Nanobody variants against a bacterial HPt domain-containing protein

This mostly helical site on a bacterial HPt domain-containing protein posed a mixed chemical problem: a binder had to cover hydrophobic side chains while accommodating the many acidic ones among them, which are costly to bury without polar partners.

Target sequence: MAIYYSLENLREIAEGDEDFLKELANAFLEEIPIDLGSITEAIHNDNRELAYQFAHKMKPNIEMFGIDGLKEITIIEEWSKTSKNKATVLPNLENVLVTLNHVFDELREDFQL

Starting nanobody (VHH): DVQLVESGGGLVQPGGSLRLSCAASGFTLSDHFTGWFRQAPGKEREFIGAILPGISAVYYAISERGRFTISRDNSKNTLYLQMNSLRPEDTAVYYCAAKLSPQGSLRLASKYSYWGQGTLVTVSS

Backbone model:
């Protein structure tokens, strides 16, 4: 049983199609690490537009995979629209980084990817 | 005001190809499950496939795997259906649709909140 993600929502959506769940896991592992790297770079370079774009892009998948991080990514998204110093969201970014890296490890193990 | 507008339908010979487009306005396609259905005369709407929000994964009805491809261009807020090797039994009105709720089956038309008016595809000699 996965600790950092859940397939409950996705199984309902796909009516238990396990081949499709593996396709979803693979797409997540191919695309989300890139988004995570991009948002990290955007925040460190104070690029608010890109930080917004990648935070917004990641939110549906954080929610669909039942990942505990929707609050943190939303805080980053909202911060990108302010003039507040990037230091105010570095703890949130760290939380997202740690959580998603656990999710990546679990998905690779659970789906043999 | 949310709108989905299909285009690209028409008459095509068996074995031919068509690309259908669905332009969305009033919401962002990539935030939601979006997909294609079709309805042949006298039949219920049939699920073709749907693309997921945020990533490029597509869930297809088993019968359509291999001939039809769904894709999304986020910069144009547009969903596509590429249809190859068309047969007379593919003749139908094709609809794009958006599922606002993350809950419930992708295959069930009743779970989709917004619908286009459809574009007719006729496959005939």
């Amino acid at each position: 049983m996965a600790i950092y993600y859940s397939l409950e929502n996705l199984r309902e959506i796909a009516e238990g199609d396990e081949d499709f769940l593996k396709e979803l896991a693979n797409a997540f592992l191919e695309e989300i690490p890139i988004d995570l790297g991009s948002i990290t770079e955007a925040i460190h370079n104070d690029n608010r537009e890109l930080a917004y774009q990648f935070a917004h892009k990641m939110k549906p998948n954080i929610e669909m995979f039942g990942i505990d991080g929707l609050k943190e990514i939303t805080i980053i998204e909202e911060w990108s629209k302010t003039s507040k110093n990037k230091a105010t969201v570095l703890p949130n970014l760290e939380n997202v980084l740690v959580t998603l890296n656990h999710v990546f490890d679990e998905l690779r193990e659970d789906f043999q990817l | 005001d949310v709108q989905l507008v299909e285009s690209g339908g028409g008459l095509v010979q068996p074995g031919g190809s068509l690309r259908l487009s669905c332009a969305a306005s009033g919401f962002t396609l990539s935030d939601h499950f979006t997909g294609w259905f079709r309805q042949a005369p006298g039949k219920e709407r049939e699920f073709i496939g749907a693309i997921l929000p945020g990533i490029s994964a597509v869930y297809y009805a088993i019968s359509e795997r291999g001939r039809f491809t769904i894709s999304r261009d986020n910069s144009k807020n547009t969903l596509y259906l590429q249809m190859n090797s068309l047969r007379p039994e593919d003749t139908a009105v094709y609809y794009c649709a958006a599922k606002l709720s993350p809950q419930g089956s992708l295959r069930l038309a009743s779970k989709y909140s917004y619908w286009g008016q459809g574009t007719l595809v006729t496959v005939s000699s």

All structures and binding effects described here were computed, not measured. Numbering is sequential along each chain and follows no antibody scheme. Every swap was in the nanobody, and each variant was compared with its parent, the best design up to that point.

1. L106→I altered a CDR3 residue that lay against target I13 and shared a backbone hydrogen bond with it. The result was a predicted gain, and the swap was kept. Isoleucine made the same contacts, so they did not explain the improvement; its β-branching may have suited the local backbone.

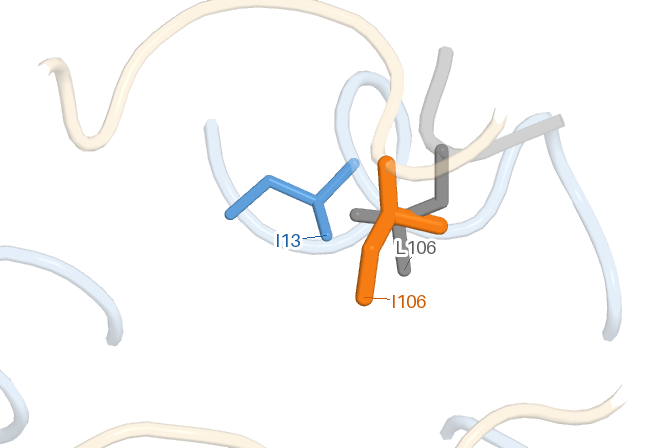
L106→I beside target I13, with the old side chain gray, the new one orange and the target blue. These views use one predicted model apiece and draw its polar contacts as dashes; a bond that most other predictions lack is treated as absent in the text.

2. P53→S + I55→L changed CDR2, where the proline touched target P60 and hydrogen-bonded through its backbone to N61, and the isoleucine rested on target E31 and N61. A predicted loss followed. Leucine reached target A27 and I32 as well, but serine only grazed P60 and N61, suggesting that removing proline cost more than the extra packing repaid.

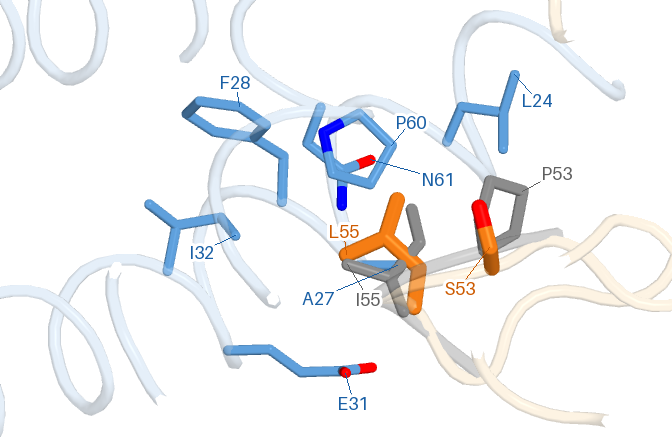
P53→S and I55→L with target A27, E31, I32, P60 and N61.

3. P53→Y + S56→G replaced the same proline and a serine hydrogen-bonded to target E31. The predicted loss was large. Tyrosine still met target P60, but glycine had no lasting contact, and backbone bonds to target N61 and K57 vanished. Losing a proline and adding a glycine probably loosened the loop.

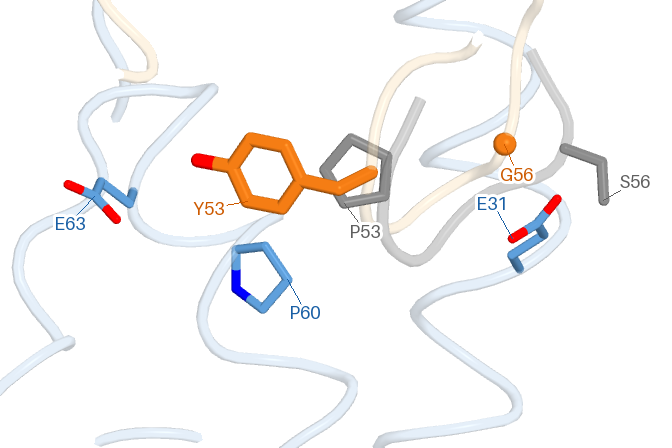
P53→Y and S56→G with target E31, P60 and E63.

4. G54→E + R107→K exchanged a glycine whose backbone bonded to target K57 and a CDR3 arginine that brushed target E15. This brought a large predicted loss. Lysine formed a salt bridge with E15, but glutamate lay against K57 without the backbone bond. A side chain at 54 may have crowded CDR2.

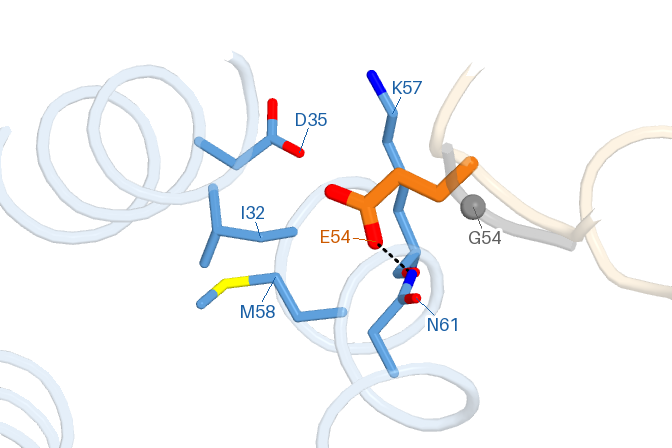
G54→E near target D35, K57 and N61.

5. L52→F + L108→R involved a CDR2 leucine on target F20, L24 and M64, and a CDR3 leucine with no stable partner. The pair gave a predicted gain and was carried forward. Phenylalanine covered the same hydrophobic patch, while arginine formed a salt bridge with target E15. Fuller packing, charge pairing or both could have been responsible.

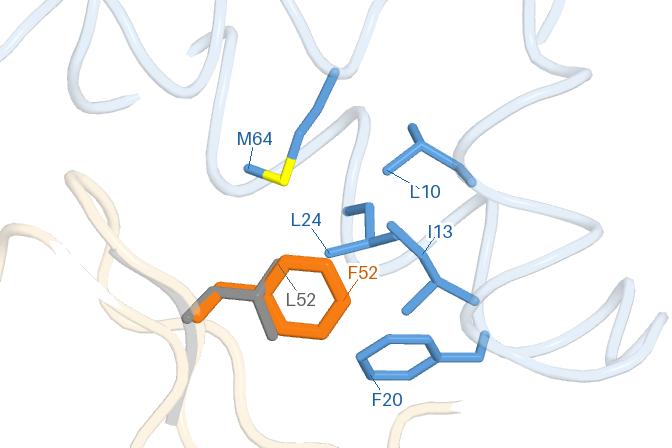
L52→F among target I13, F20, L24 and M64.

6. V58→T + I106→L changed a CDR2 valine that skimmed target F20 and E23, and restored leucine against target I13. The variant showed a predicted loss. Both positions kept their contacts, but binder R108 lost its salt bridge. Given variant 1, the return to leucine was the likelier cause.

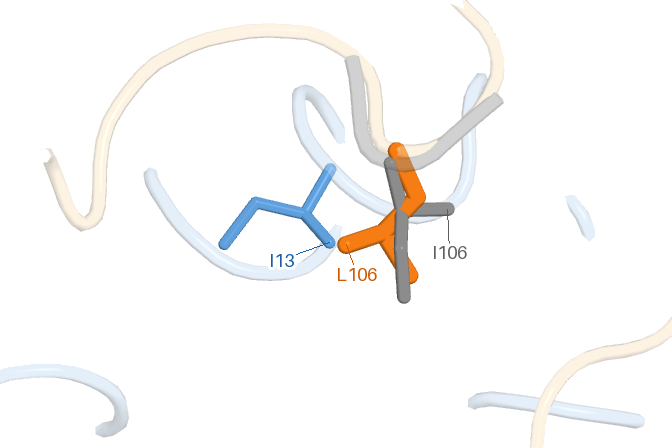
I106→L beside target I13.

7. I55→P + Y59→F replaced an isoleucine touching target A27, E31, I32 and N61, and a CDR2 tyrosine that lay on target D17 and F20 and hydrogen-bonded to D17. A large predicted loss resulted. Proline retained only A27, and phenylalanine lacked the D17 bond. Binder P53 and G54 also lost their backbone bonds, suggesting that proline distorted the loop.

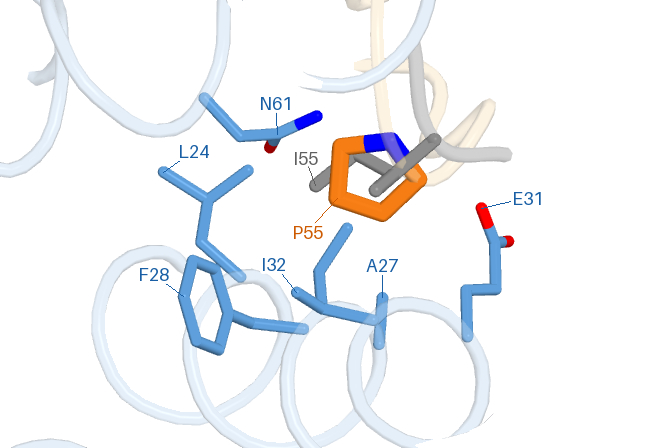
I55→P with target A27, E31, I32 and N61.

8. F52→N + S105→A removed the ring on target F20, L24 and M64, and a CDR3 serine hydrogen-bonded to target E15. Predicted binding was essentially unchanged, and the parent stayed. Alanine still touched E15, asparagine bonded to target N61, and binder P102 and Q103 picked up contacts around target P60, E63 and M64. These may have offset the lost packing.

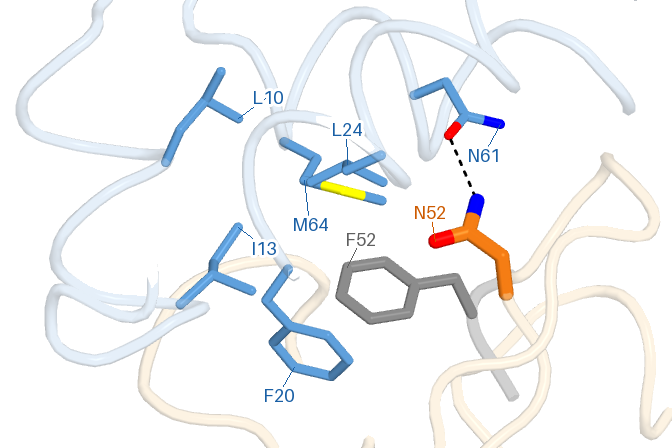
F52→N with target F20, L24, N61 and M64.

9. I55→Y + Y59→I traded the isoleucine beside target E31 and N61 for tyrosine, and the tyrosine on target D17 and F20 for isoleucine. The outcome was a large predicted loss. The new tyrosine bonded to target D35, and the new isoleucine met target F20, E23 and L24 but left D17. Binder G54 and T56's predecessor, S56, lost their backbone bonds, perhaps because the ring displaced CDR2.

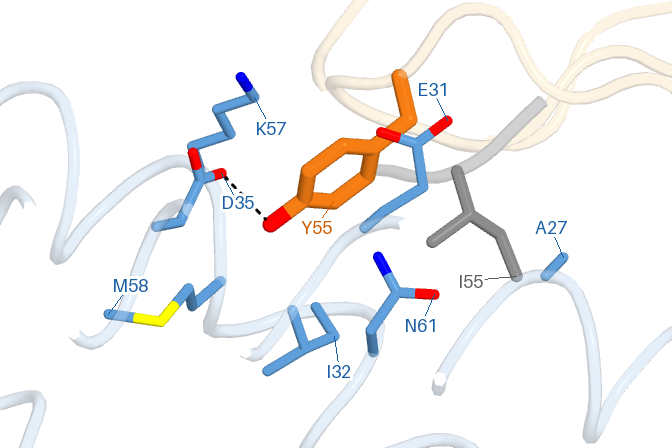
I55→Y with target E31, I32, D35, K57 and N61.

10. D31→E + Y59→F lengthened a CDR1 aspartate bonded to target H56 and removed the hydroxyl from the tyrosine bonded to target D17. Together they produced a predicted loss. Glutamate preserved the H56 contacts, whereas phenylalanine packed without the D17 bond. That missing bond was a plausible cause, although binder I106 also lost its backbone bond and R108 its salt bridge.

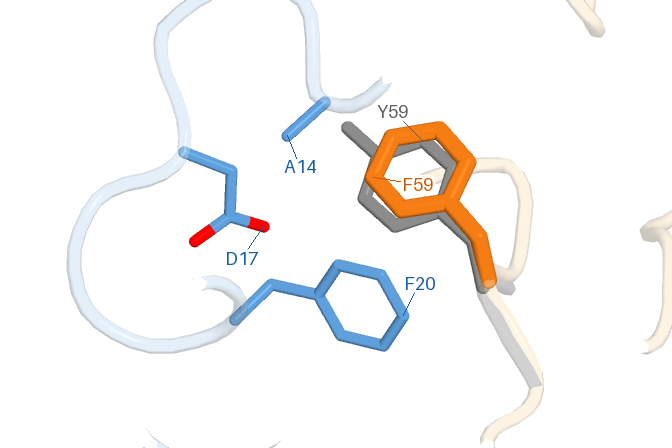
Y59→F with target A14, D17 and F20.

11. Y59→R changed only the tyrosine on target D17 and F20. It led to a predicted loss, even though arginine formed a salt bridge with D17 and bonded to the backbone of target A14. Binder S105 left target E15 and binder I106 lost its backbone bond, so arginine may have unsettled CDR3.

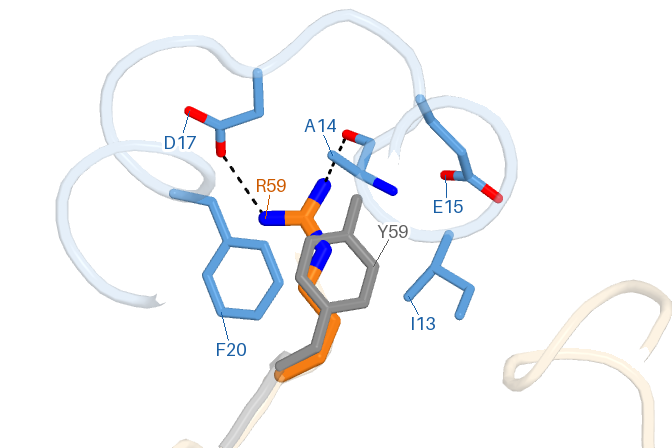
Y59→R with target A14, E15, D17 and F20.

12. G104→K + R107→Y altered a CDR3 glycine in glancing contact with target E12 and I13, and an arginine that was by now salt-bridged to target E15. The variant suffered a large predicted loss. Lysine added no firm contact, and tyrosine offered E15 a neutral hydrogen bond. The lost charge pair or the lost glycine flexibility could have accounted for it.

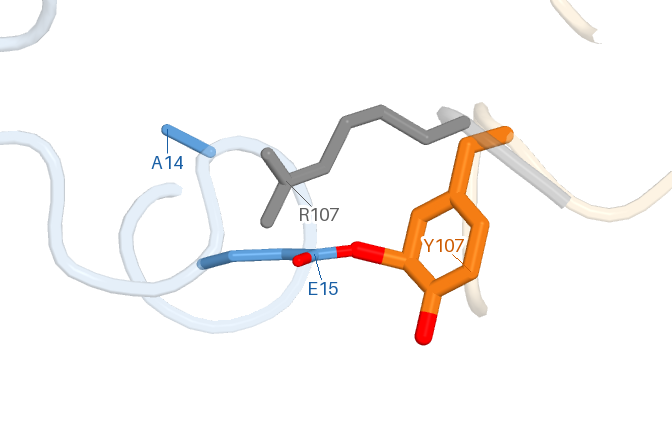
R107→Y with target A14 and E15.

13. A57→L + K111→L replaced a CDR2 alanine that scarcely reached target F20, L24 and A27, and a CDR3 lysine with no persistent contact. A predicted gain made this the new parent. L57 settled onto those hydrophobic residues, while L111 remained unengaged. Filling the gap at 57 was the likelier explanation, though neither swap was tested alone.

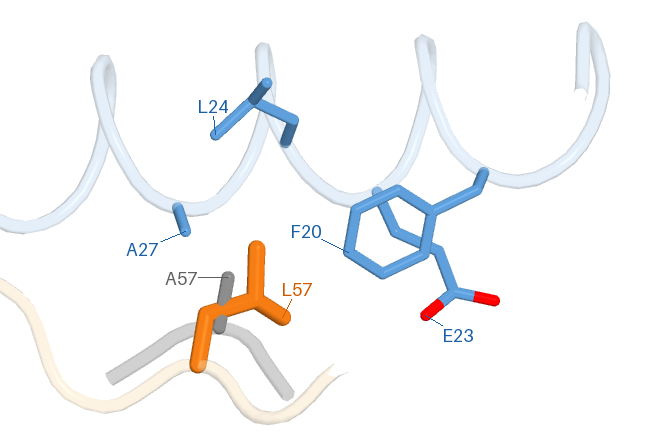
A57→L with target F20, E23, L24 and A27.

14. I55→Y + S105→W put aromatic rings in place of the isoleucine on target E31 and the serine bonded to target E15. There was a large predicted loss. Tyrosine bonded to target N61, and tryptophan touched target E12 and E15 without a hydrogen bond. As in variant 9, binder G54 and S56 lost backbone bonds, again suggesting too much bulk at 55.

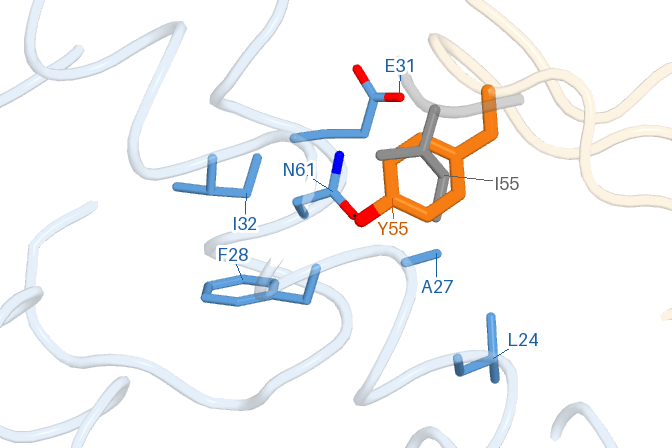
I55→Y with target A27, E31, I32 and N61.

15. F52→H + S105→L exchanged the phenylalanine covering target I13, F20, L24 and M64, and the same serine. The pair caused a large predicted loss. The nanobody shifted on the target, histidine retained only L24, and leucine touched target E15 without bonding. Since variant 8 tolerated a polar residue at 52, histidine's particular fit or bulk at 105 seemed likelier causes than polarity alone.

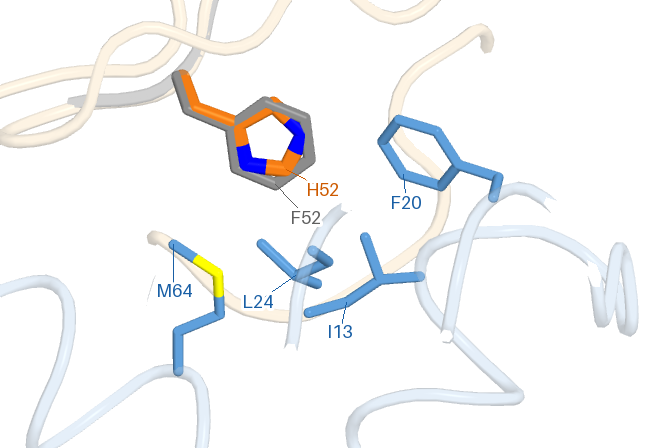
F52→H with target I13, F20, L24 and M64.

16. S56→T + V58→T changed a serine whose backbone bonded to target E31 and a valine at the edge of target F20. This yielded a predicted gain, and both swaps were kept. T56 added a side-chain hydrogen bond to E31, binder I55 regained target I32 and N61, and T58 stayed peripheral. The contacts pointed to position 56, though its effect was not isolated.

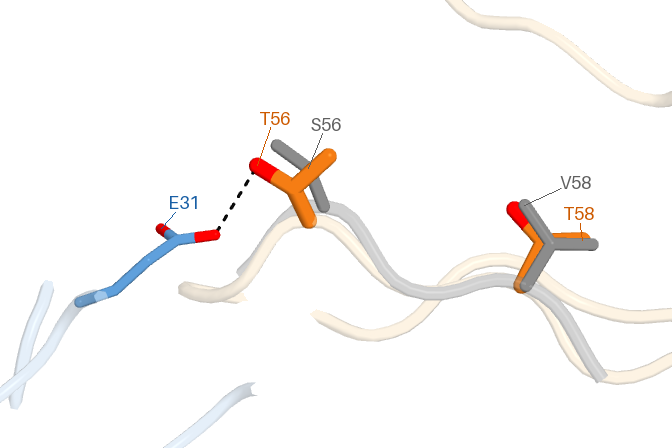
S56→T and V58→T with target E31.

Variant 16 was the best overall, with a large predicted gain over the start and a confidently modelled interface. It carried L52→F + S56→T + A57→L + V58→T + L106→I + L108→R + K111→L.

Final sequence: DVQLVESGGGLVQPGGSLRLSCAASGFTLSDHFTGWFRQAPGKEREFIGAIFPGITLTYYAISERGRFTISRDNSKNTLYLQMNSLRPEDTAVYYCAAKLSPQGSIRRASLYSYWGQGTLVTVSS

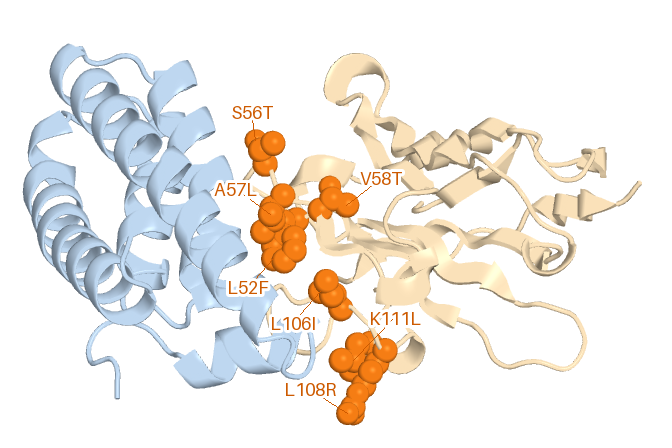
The final complex, with the target pale blue, the nanobody pale orange and side chains that differ from the start as orange spheres.

The predictions favored a binder whose CDR2 covered the hydrophobic patch around target F20, L24 and M64, using phenylalanine at 52 and leucine at 57, although asparagine at 52 was tolerated in one pairing. They favored keeping binder P53, G54 and I55, a stretch whose backbone bonded to target K57 and N61, with threonine at 56 for target E31 and tyrosine at 59 for target D17. In CDR3 they favored isoleucine at 106 against target I13, a small residue at 105, and arginines at 107 and 108 near target A14 and E15.

The changes to avoid, judged mostly from paired swaps, were replacing binder P53, G54 or Y59, placing proline or tyrosine at 55, and adding bulk at 104 or 105. New side-chain contacts did not yield a predicted gain when existing backbone hydrogen bonds were lost along the way.